Side-chain replacements in a nanobody against CsiE

The starting design was a 123-residue nanobody that sat with its CDR2, CDR3 and part of its framework against CsiE, a stationary phase inducible protein of the Enterobacteriaceae. All structures here were computed models, and all binding effects were predicted from them, not measured.

Target sequence: MMPTLAPPSVLSAPQRRCQILLTLFQPGLTATTATFSELNGVDDDIASLDISETGREILRYHQLTLTTGYDGSYRVEGTVLNQRLCLFHWLRRGFRLCPSFITSHFTPALKSELKQRGIARNFYDVPIYKR

Starting nanobody: EVQLLESGGGEVQPGGSLRLSCAASGFTFSDNNMSWYRQAPGKQREWVSTILPDGLTVYAESVKGRFTISRDNAKNTLYLQMSSLRAEDTAVYYCAKRKNPDSVTASESDYYWGQGTLVTVKP

In silico complex, binder last:
């Protein structure tokens, strides 16, 4: 049974940023401000604010840069090690903040693609940087 | 009564600049997000930029790097500095405030609007 969309479950700002960040790690997905407006059920100005905060967080704590391509799409740039640390941290956070989003979107296919890129090895593995 | 009064529109050549102003009254200006929208002929209104009470600014992708939103809380005035103007920037520009500051979605009826000021970028 599929309920109609229930409007009152407005995501909190941390939940919206979690969904943005997990989406940014999906390979092959072109994500723009409109993508995140639609994903999080917010207007473009709110999505832009959330994206700006996400970029500041990943720069401060993971030394990753959120850049915008010529087509308005967002990319996460930085070392493979820092991307692994970011993904590990955030999957743990995401299980608390956005558990159903993770189970819907962090599929075996996505996990396999991230492993091919050297970004994810195992949810429970310590990142290479700890060596 | 909330009032928003835009000014500063006019005609400009491509590559030119204009500064728009919006005089606000009827609410505590310094506590509110303020936005610019624009509407080209035959198109829906589109979001341009928003500035928060603390000065954080965000922009639509089409205007990033060319437009700068600012506010003067002492004068209850919102500004939009537009530069490197292009023909596609031709529109009526509106100052806007959400009626419910806590909402994350809003239709046109959920905003207070000014009367608009016309910006024309000549070909």
């Amino acid at each position: 049974m599929m309920p109609t969309l229930a409007p009152p479950s407005v995501l909190s700002a941390p939940q919206r940023r979690c969904q943005i960040l997990l989406t940014l790690f999906q390979p092959g997905l072109t994500a723009t401000t409109a993508t995140f407006s639609e994903l999080n059920g917010v207007d473009d100005d709110i999505a832009s604010l959330d994206i700006s905060e996400t970029g500041r967080e990943i720069l401060r704590y993971h030394q990753l840069t959120l850049t915008t391509g010529y087509d308005g799409s967002y990319r996460v740039e930085g070392t493979v090690l820092n991307q692994r640390l970011c993904l590990f941290h955030w999957l743990r956070r995401g299980f608390r903040l956005c558990p159903s989003f993770i189970t819907s979107h962090f599929t075996p296919a996505l996990k396999s693609e991230l492993k091919q890129r050297g970004i994810a090895r195992n949810f429970y593995d310590v990142p290479i940087y700890k060596r | 009564e909330v009032q928003l009064l835009e000014s500063g529109g006019g005609e400009v050549q491509p590559g030119g600049s204009l500064r728009l102003s919006c005089a606000a009254s009827g609410f505590t200006f310094s506590d509110n997000n303020m936005s610019w929208y624009r509407q080209a002929p035959g198109k829906q209104r589109e979001w341009v930029s928003t500035i928060l009470p603390d000065g954080l600014t965000v922009y639509a992708e089409s205007v990033k790097g060319r437009f700068t939103i600012s506010r003067d809380n002492a004068k209850n005035t919102l500004y939009l500095q537009m530069s490197s103007l292009r023909a596609e920037d031709t529109a009526v520009y509106y100052c806007a405030k959400r009626k419910n500051p806590d909402s994350v979605t809003a239709s046109e009826s959920d905003y207070y609007w000014g009367q608009g000021t016309l910006v024309t970028v000549k070909p």

Numbering runs sequentially along each chain, not by an antibody scheme. The binder's framework W47 lay against the target's helical D44, D45 and S48, while L52, L56 and V58 of CDR2 gathered around target L49. Framework E61 reached target G72. In CDR3, R98 formed salt bridges with target D43 and D45, V104 rested on target V42 and I46, and the backbones of V104 and A106 hydrogen-bonded to target D43. Each step was made on the best design so far, the working design, and judged against it.

The first step was V58L in CDR2, where the valine touched target S48 and L49. Where this replacement was made, predicted affinity fell steeply, and it was dropped. The nanobody could no longer be placed reliably, so there were no new contacts to explain the loss.

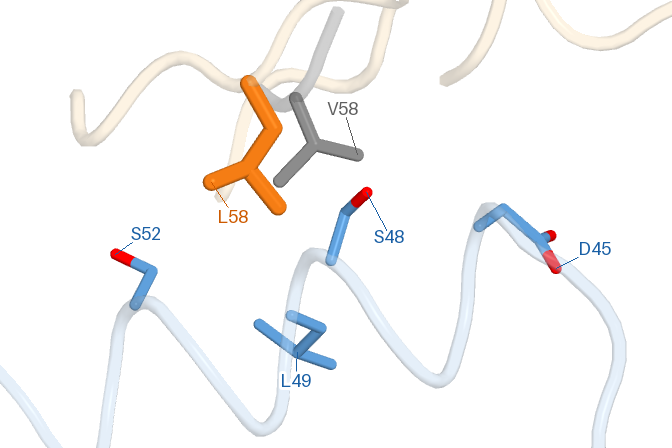
V58L beside target D45, S48, L49 and S52, with the old side chain gray, the new one orange and target residues blue. The close-ups each come from a single predicted structure, whose polar contacts are dashed; the description keeps to bonds found in a majority of the models.

Next came T105S in CDR3, where the threonine leaned on target V42. Should it be adopted, the prediction ran, the target would be held far more weakly, so the starting design stayed. No trustworthy binding arrangement emerged. Serine lacks threonine's methyl group, which may have mattered to the loop as it sat in this design.

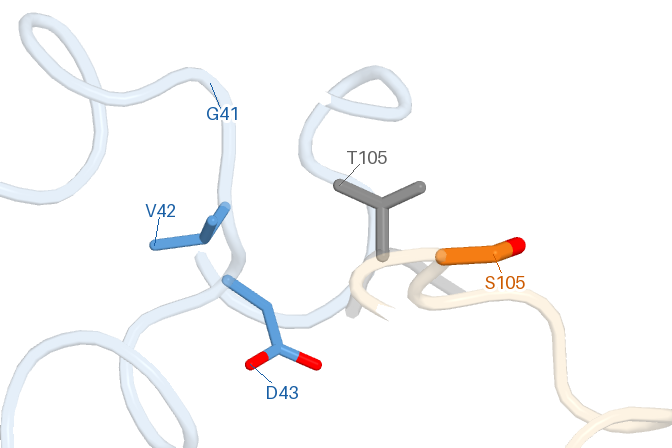
T105S near target G41, V42 and D43.

The third step combined S35K/T105H/Y111K. Binder S35, in CDR1, only grazed target D45, while in CDR3 T105 lay on target V42 and Y111 brushed target D43. The combination likely favored complex formation, according to the models, and became the working design.

K35 now formed salt bridges with target D43 and D45, K111 paired with D43, and H105 skimmed target V10, G41 and D43. Binder T50 gained a hydrogen bond and close contact with target D45, and binder R98 settled against D43. Binder L52 lost its hold on target L49, and binder A106 its backbone bond to D43. Lysines suit such a cluster of carboxylates and plausibly drove the gain, though this step alone could not divide the credit.

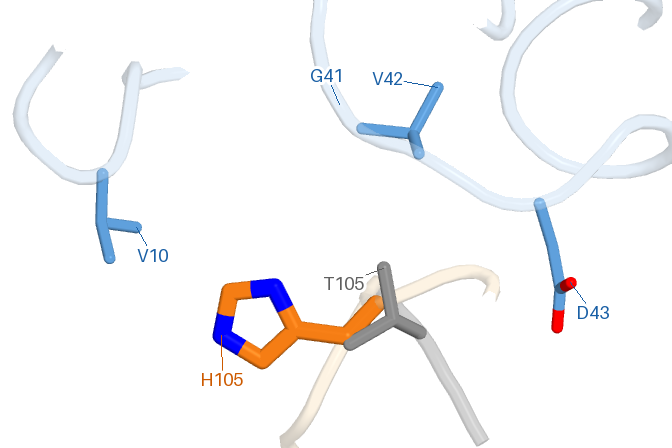
T105H among target V10, G41, V42 and D43.

K111Y then put tyrosine back in place of the lysine paired with target D43. It appeared to impair modelled binding severely and was not kept. The variant had no dependable placement. Since only this position had changed, the lysine's charge looked like an important part of the previous gain.

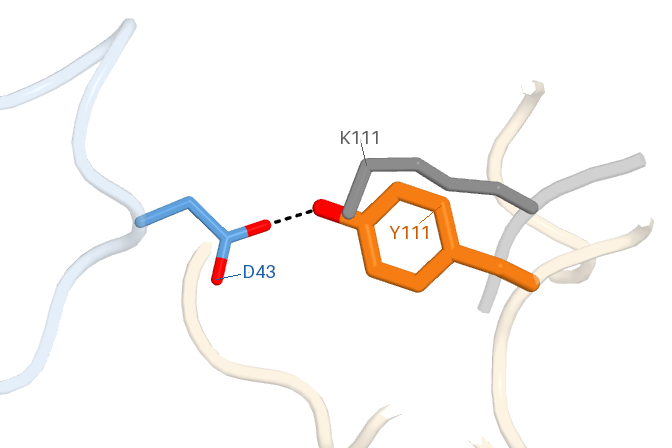
K111Y beside target D43.

The fifth step, L56S/H105S/K111Y, joined the same reversion to serines at two lightly engaged positions: L56 at the edge of target L49, and H105 near target V10, G41 and D43. Once these were in place, the binder was predicted to bind more loosely, and the working design stood. Again the complex was too uncertain to read. Losing the K111 salt bridge was a sufficient explanation, so the result said little about either serine.

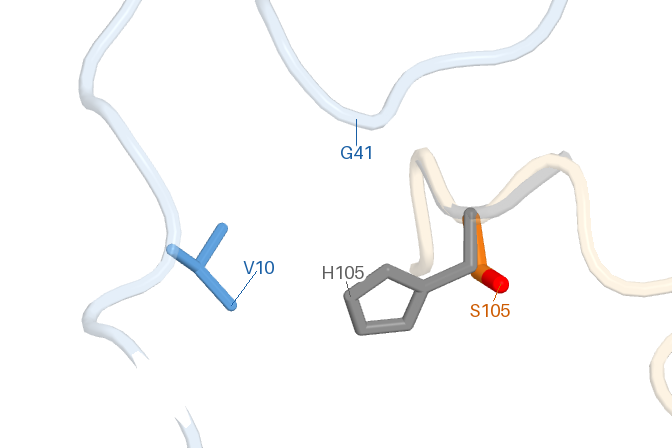
H105S with target V10 and G41.

T50Y enlarged the CDR2 threonine that sat against target D45 and hydrogen-bonded to it. With T50Y, the models suggested, the binder might well bind far less avidly, and threonine was retained. No credible placement was found. Probably the ring could not fit where a short side chain had presented its hydroxyl to the aspartate.

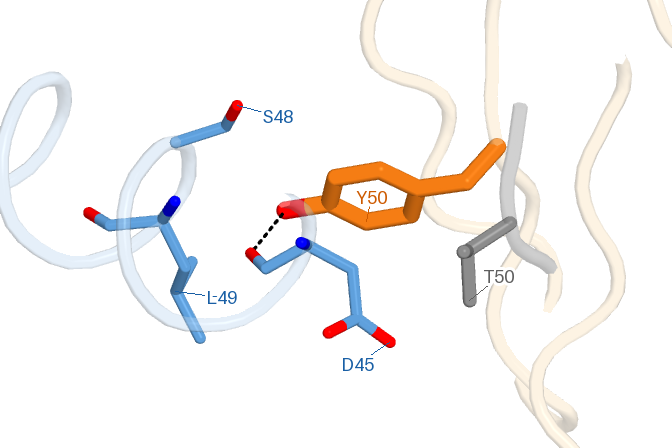
T50Y near target D45, S48 and L49.

H105S was then tried alone, removing the histidine that skimmed target V10, G41 and D43. Where this replacement was made, computed affinity climbed, and the variant became the working design. S105 made only glancing contact with target D43, but binder R98 now lay against target I46, so the smaller residue may have let CDR3 settle. Serine had fared badly against threonine in the starting design; perhaps the lysines now anchored the binder well enough to make the old contact with target V42 dispensable.

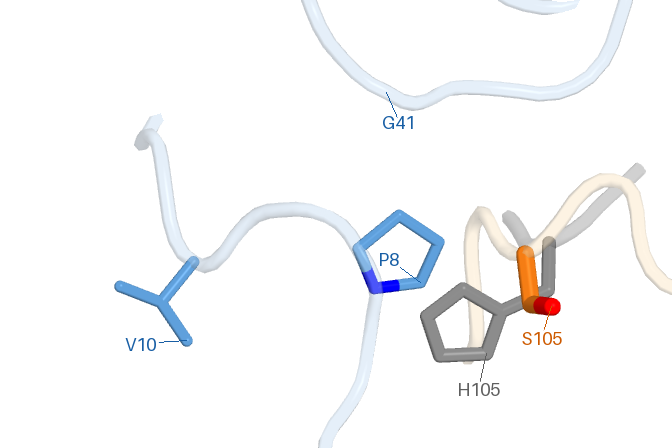
H105S with target P8, V10 and G41.

The eighth step, T50H, again replaced the threonine bonded to target D45. It likely disfavored complex formation, by a wide predicted margin, and was set aside. H50 still touched D45 but hydrogen-bonded to target D44 instead, and the nanobody shifted, pressing its K35 against D45 and lifting its V58 off target L49. As with tyrosine, a ring seemed too bulky for this site.

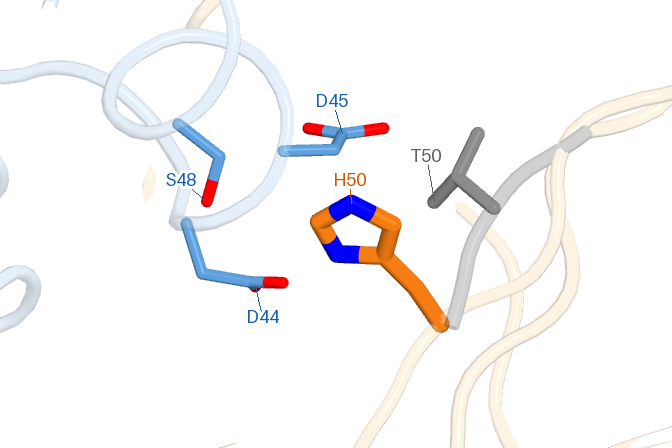
T50H beside target D44, D45 and S48.

V58L was then made in the current background, where the valine rested on target L49. It appeared to have no real effect on modelled binding, and the working design kept valine. The leucine reached target D45 as well as L49, without evident benefit. Its very different showing in the first step suggested that tolerance here depended on the rest of the interface.

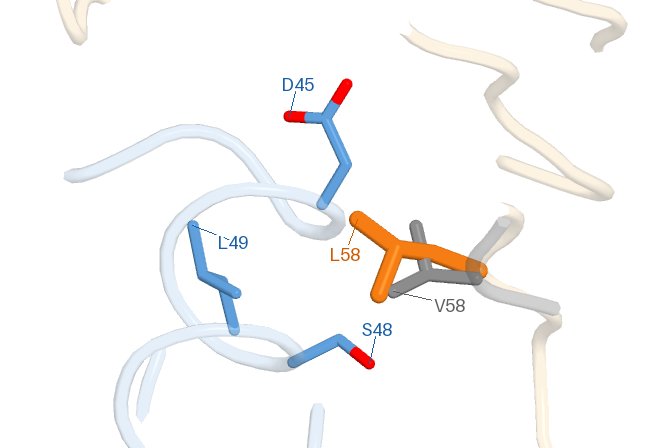
V58L with target D45, S48 and L49.

The tenth step repeated K111Y, now with serine at binder position 105, exchanging the lysine that bridged to target D43. Once tyrosine was in, the binder was expected to bind much more loosely, so lysine stayed. This time the complex could be read: Y111 hydrogen-bonded to D43, while binder R98 lost its salt bridge to target D45 and its contact with target I46. A neutral hydrogen bond was apparently a poor substitute for a charge pair.

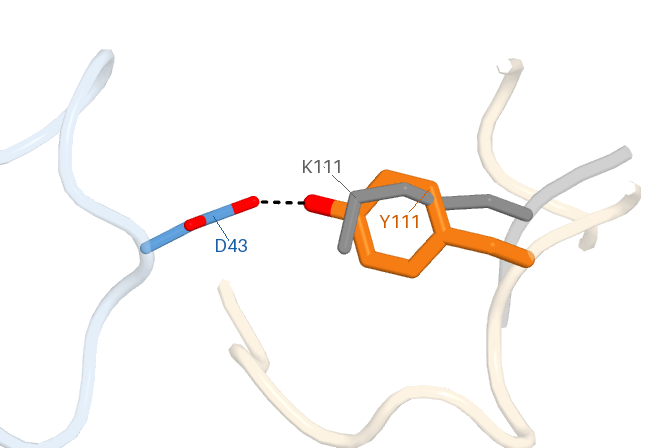
K111Y next to target D43.

V58W/S105A/A106H changed three residues together. V58 had lain on target L49, S105 had brushed target D43, and A106 had sat snugly against that aspartate. With these replacements the binder might well bind far less avidly, by prediction, and none was carried forward.

W58 still met target L49, A105 had no consistent partner, and H106 spread across target S37, E38 and D43. The nanobody moved, its framework Y37 switching a hydrogen bond from target D43 to D44, and its R98 losing the salt bridge to target D45 and the contact with I46. Added bulk may have pushed it out of register, but no single replacement could be blamed.

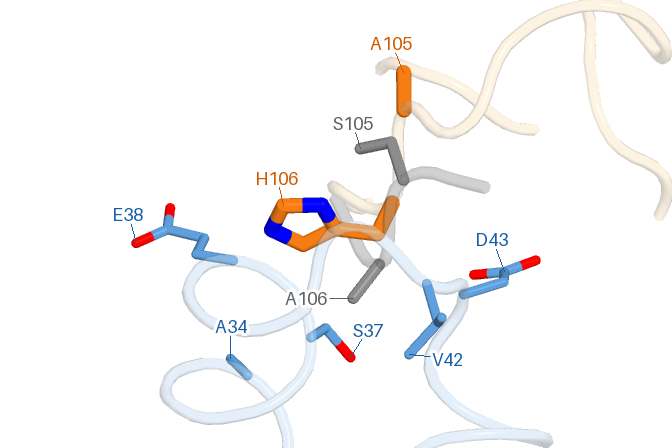
A106H and S105A near target A34, S37, E38, V42 and D43, with the old binder laid onto the new pose.

R98Y replaced the CDR3 arginine that formed salt bridges with target D43 and D45 and lay against I46. Should it be adopted, the models indicated, the target would be held more tightly, and it entered the working design. Y98 touched those same residues only lightly, while binder L52 regained its contact with target L49. The contacts did not readily explain the gain. Possibly K35 and K111 already satisfied the aspartates, leaving little use for another positive charge crowded beside them.

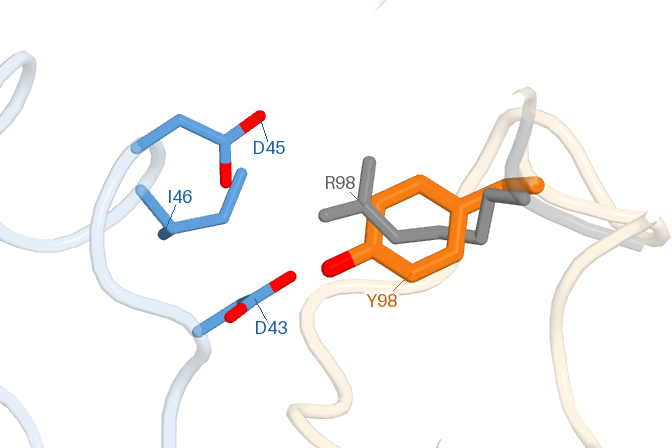
R98Y among target D43, D45 and I46.

K35S next restored the original CDR1 serine in place of the lysine bridging target D43 and D45. Where this was done, predicted affinity dropped sharply, and the lysine was kept. The binder found no convincing seat on the target. Serine is short and neutral, and presumably could neither span the aspartates nor offset their charge.

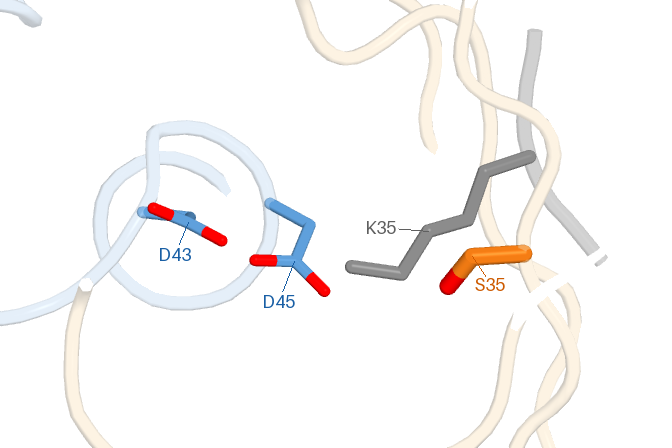
K35S beside target D43 and D45.

K111G removed altogether the side chain paired with target D43. It likely disfavored complex formation, strongly so in the computation, and was discarded. The binding geometry was left unresolved. Glycine may have loosened CDR3, but the lost charge was the simpler explanation, being shared with tyrosine.

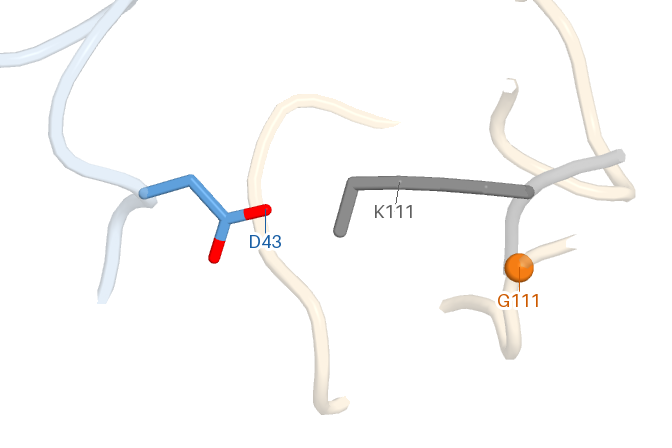
K111G with target D43.

K111N put a neutral amide in place of that same salt bridge to target D43. It appeared to impair predicted binding greatly, leaving the working design unchanged, and gave no reliable complex to inspect. Aromatic, minimal and small polar residues had all fallen short here, which pointed to a need for lysine's charge and reach.

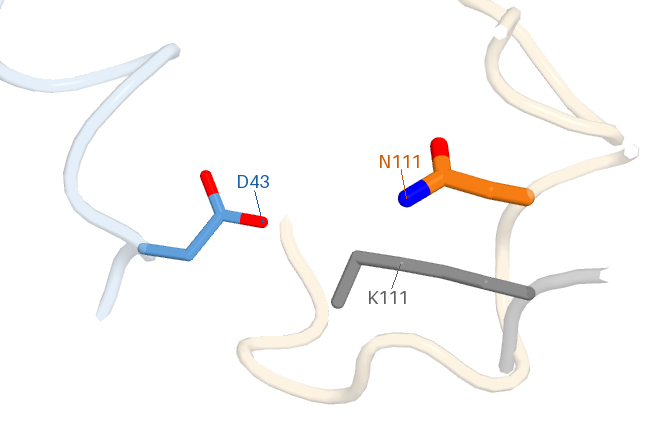
K111N near target D43.

S103F placed an aromatic ring in CDR3, where the serine just reached target I46. The replacement appeared to impair modelled binding and was not taken up. F103 lay on target V10, binder Y98 closed on target I46, and binder A106 traded its contact with target D43 for one with V42 and a backbone hydrogen bond to G41. Binder V104 lost both its contact with target V42 and its backbone bond to D43. The new contacts probably did not repay the loss of that grip.

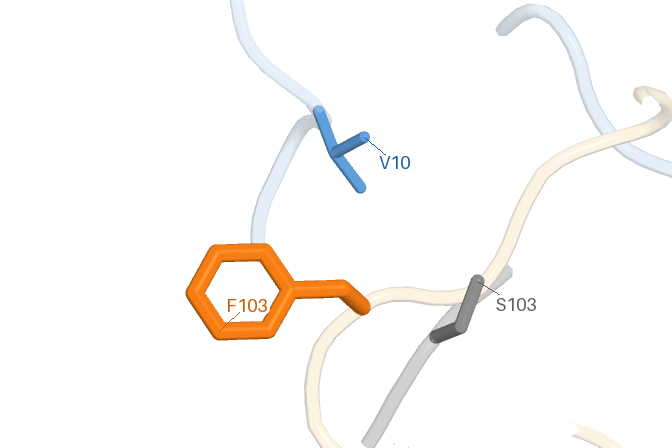
S103F beside target V10, with the old binder laid onto the new pose.

The best design overall was the one reached at the twelfth step, carrying S35K/R98Y/T105S/Y111K relative to the start. It was predicted to bind far better than the starting nanobody, although its interface was modelled with only moderate confidence.

Final nanobody: EVQLLESGGGEVQPGGSLRLSCAASGFTFSDNNMKWYRQAPGKQREWVSTILPDGLTVYAESVKGRFTISRDNAKNTLYLQMSSLRAEDTAVYYCAKYKNPDSVSASESDKYWGQGTLVTVKP

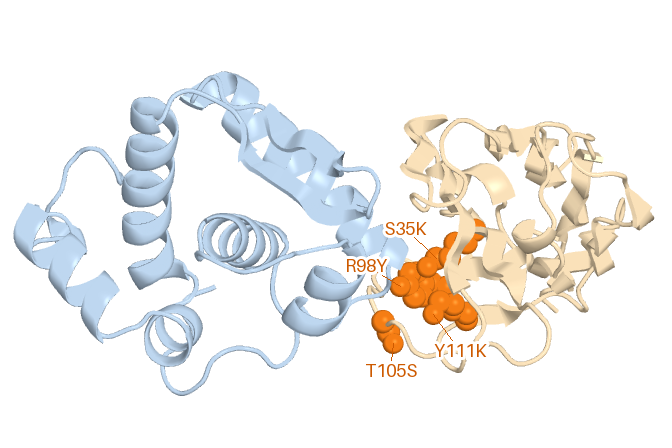
The whole final complex, with the target pale blue, the binder pale orange and the side chains that differ from the start as orange spheres.

Above all, the predictions favored long, positively charged side chains aimed at the target's acidic patch: binder K35 for target D43 and D45, and binder K111 for D43. Placement seemed to matter more than total charge, since tyrosine outdid arginine at binder position 98 once both lysines were present. Around them, the favored design offered hydrogen bonds from Y37 to target D43 and from a compact T50 to target D45. It laid W47 along the target helix, covered target L49 with the aliphatic L52 and V58, and set V104 against target V42 and I46 with its backbone bonded to D43. Serine was preferred to histidine at binder position 105 in that setting. The predictions argued against neutralizing either lysine, putting a ring at binder position 50 or phenylalanine at 103, and, less certainly, adding large side chains at 58 and 106 together.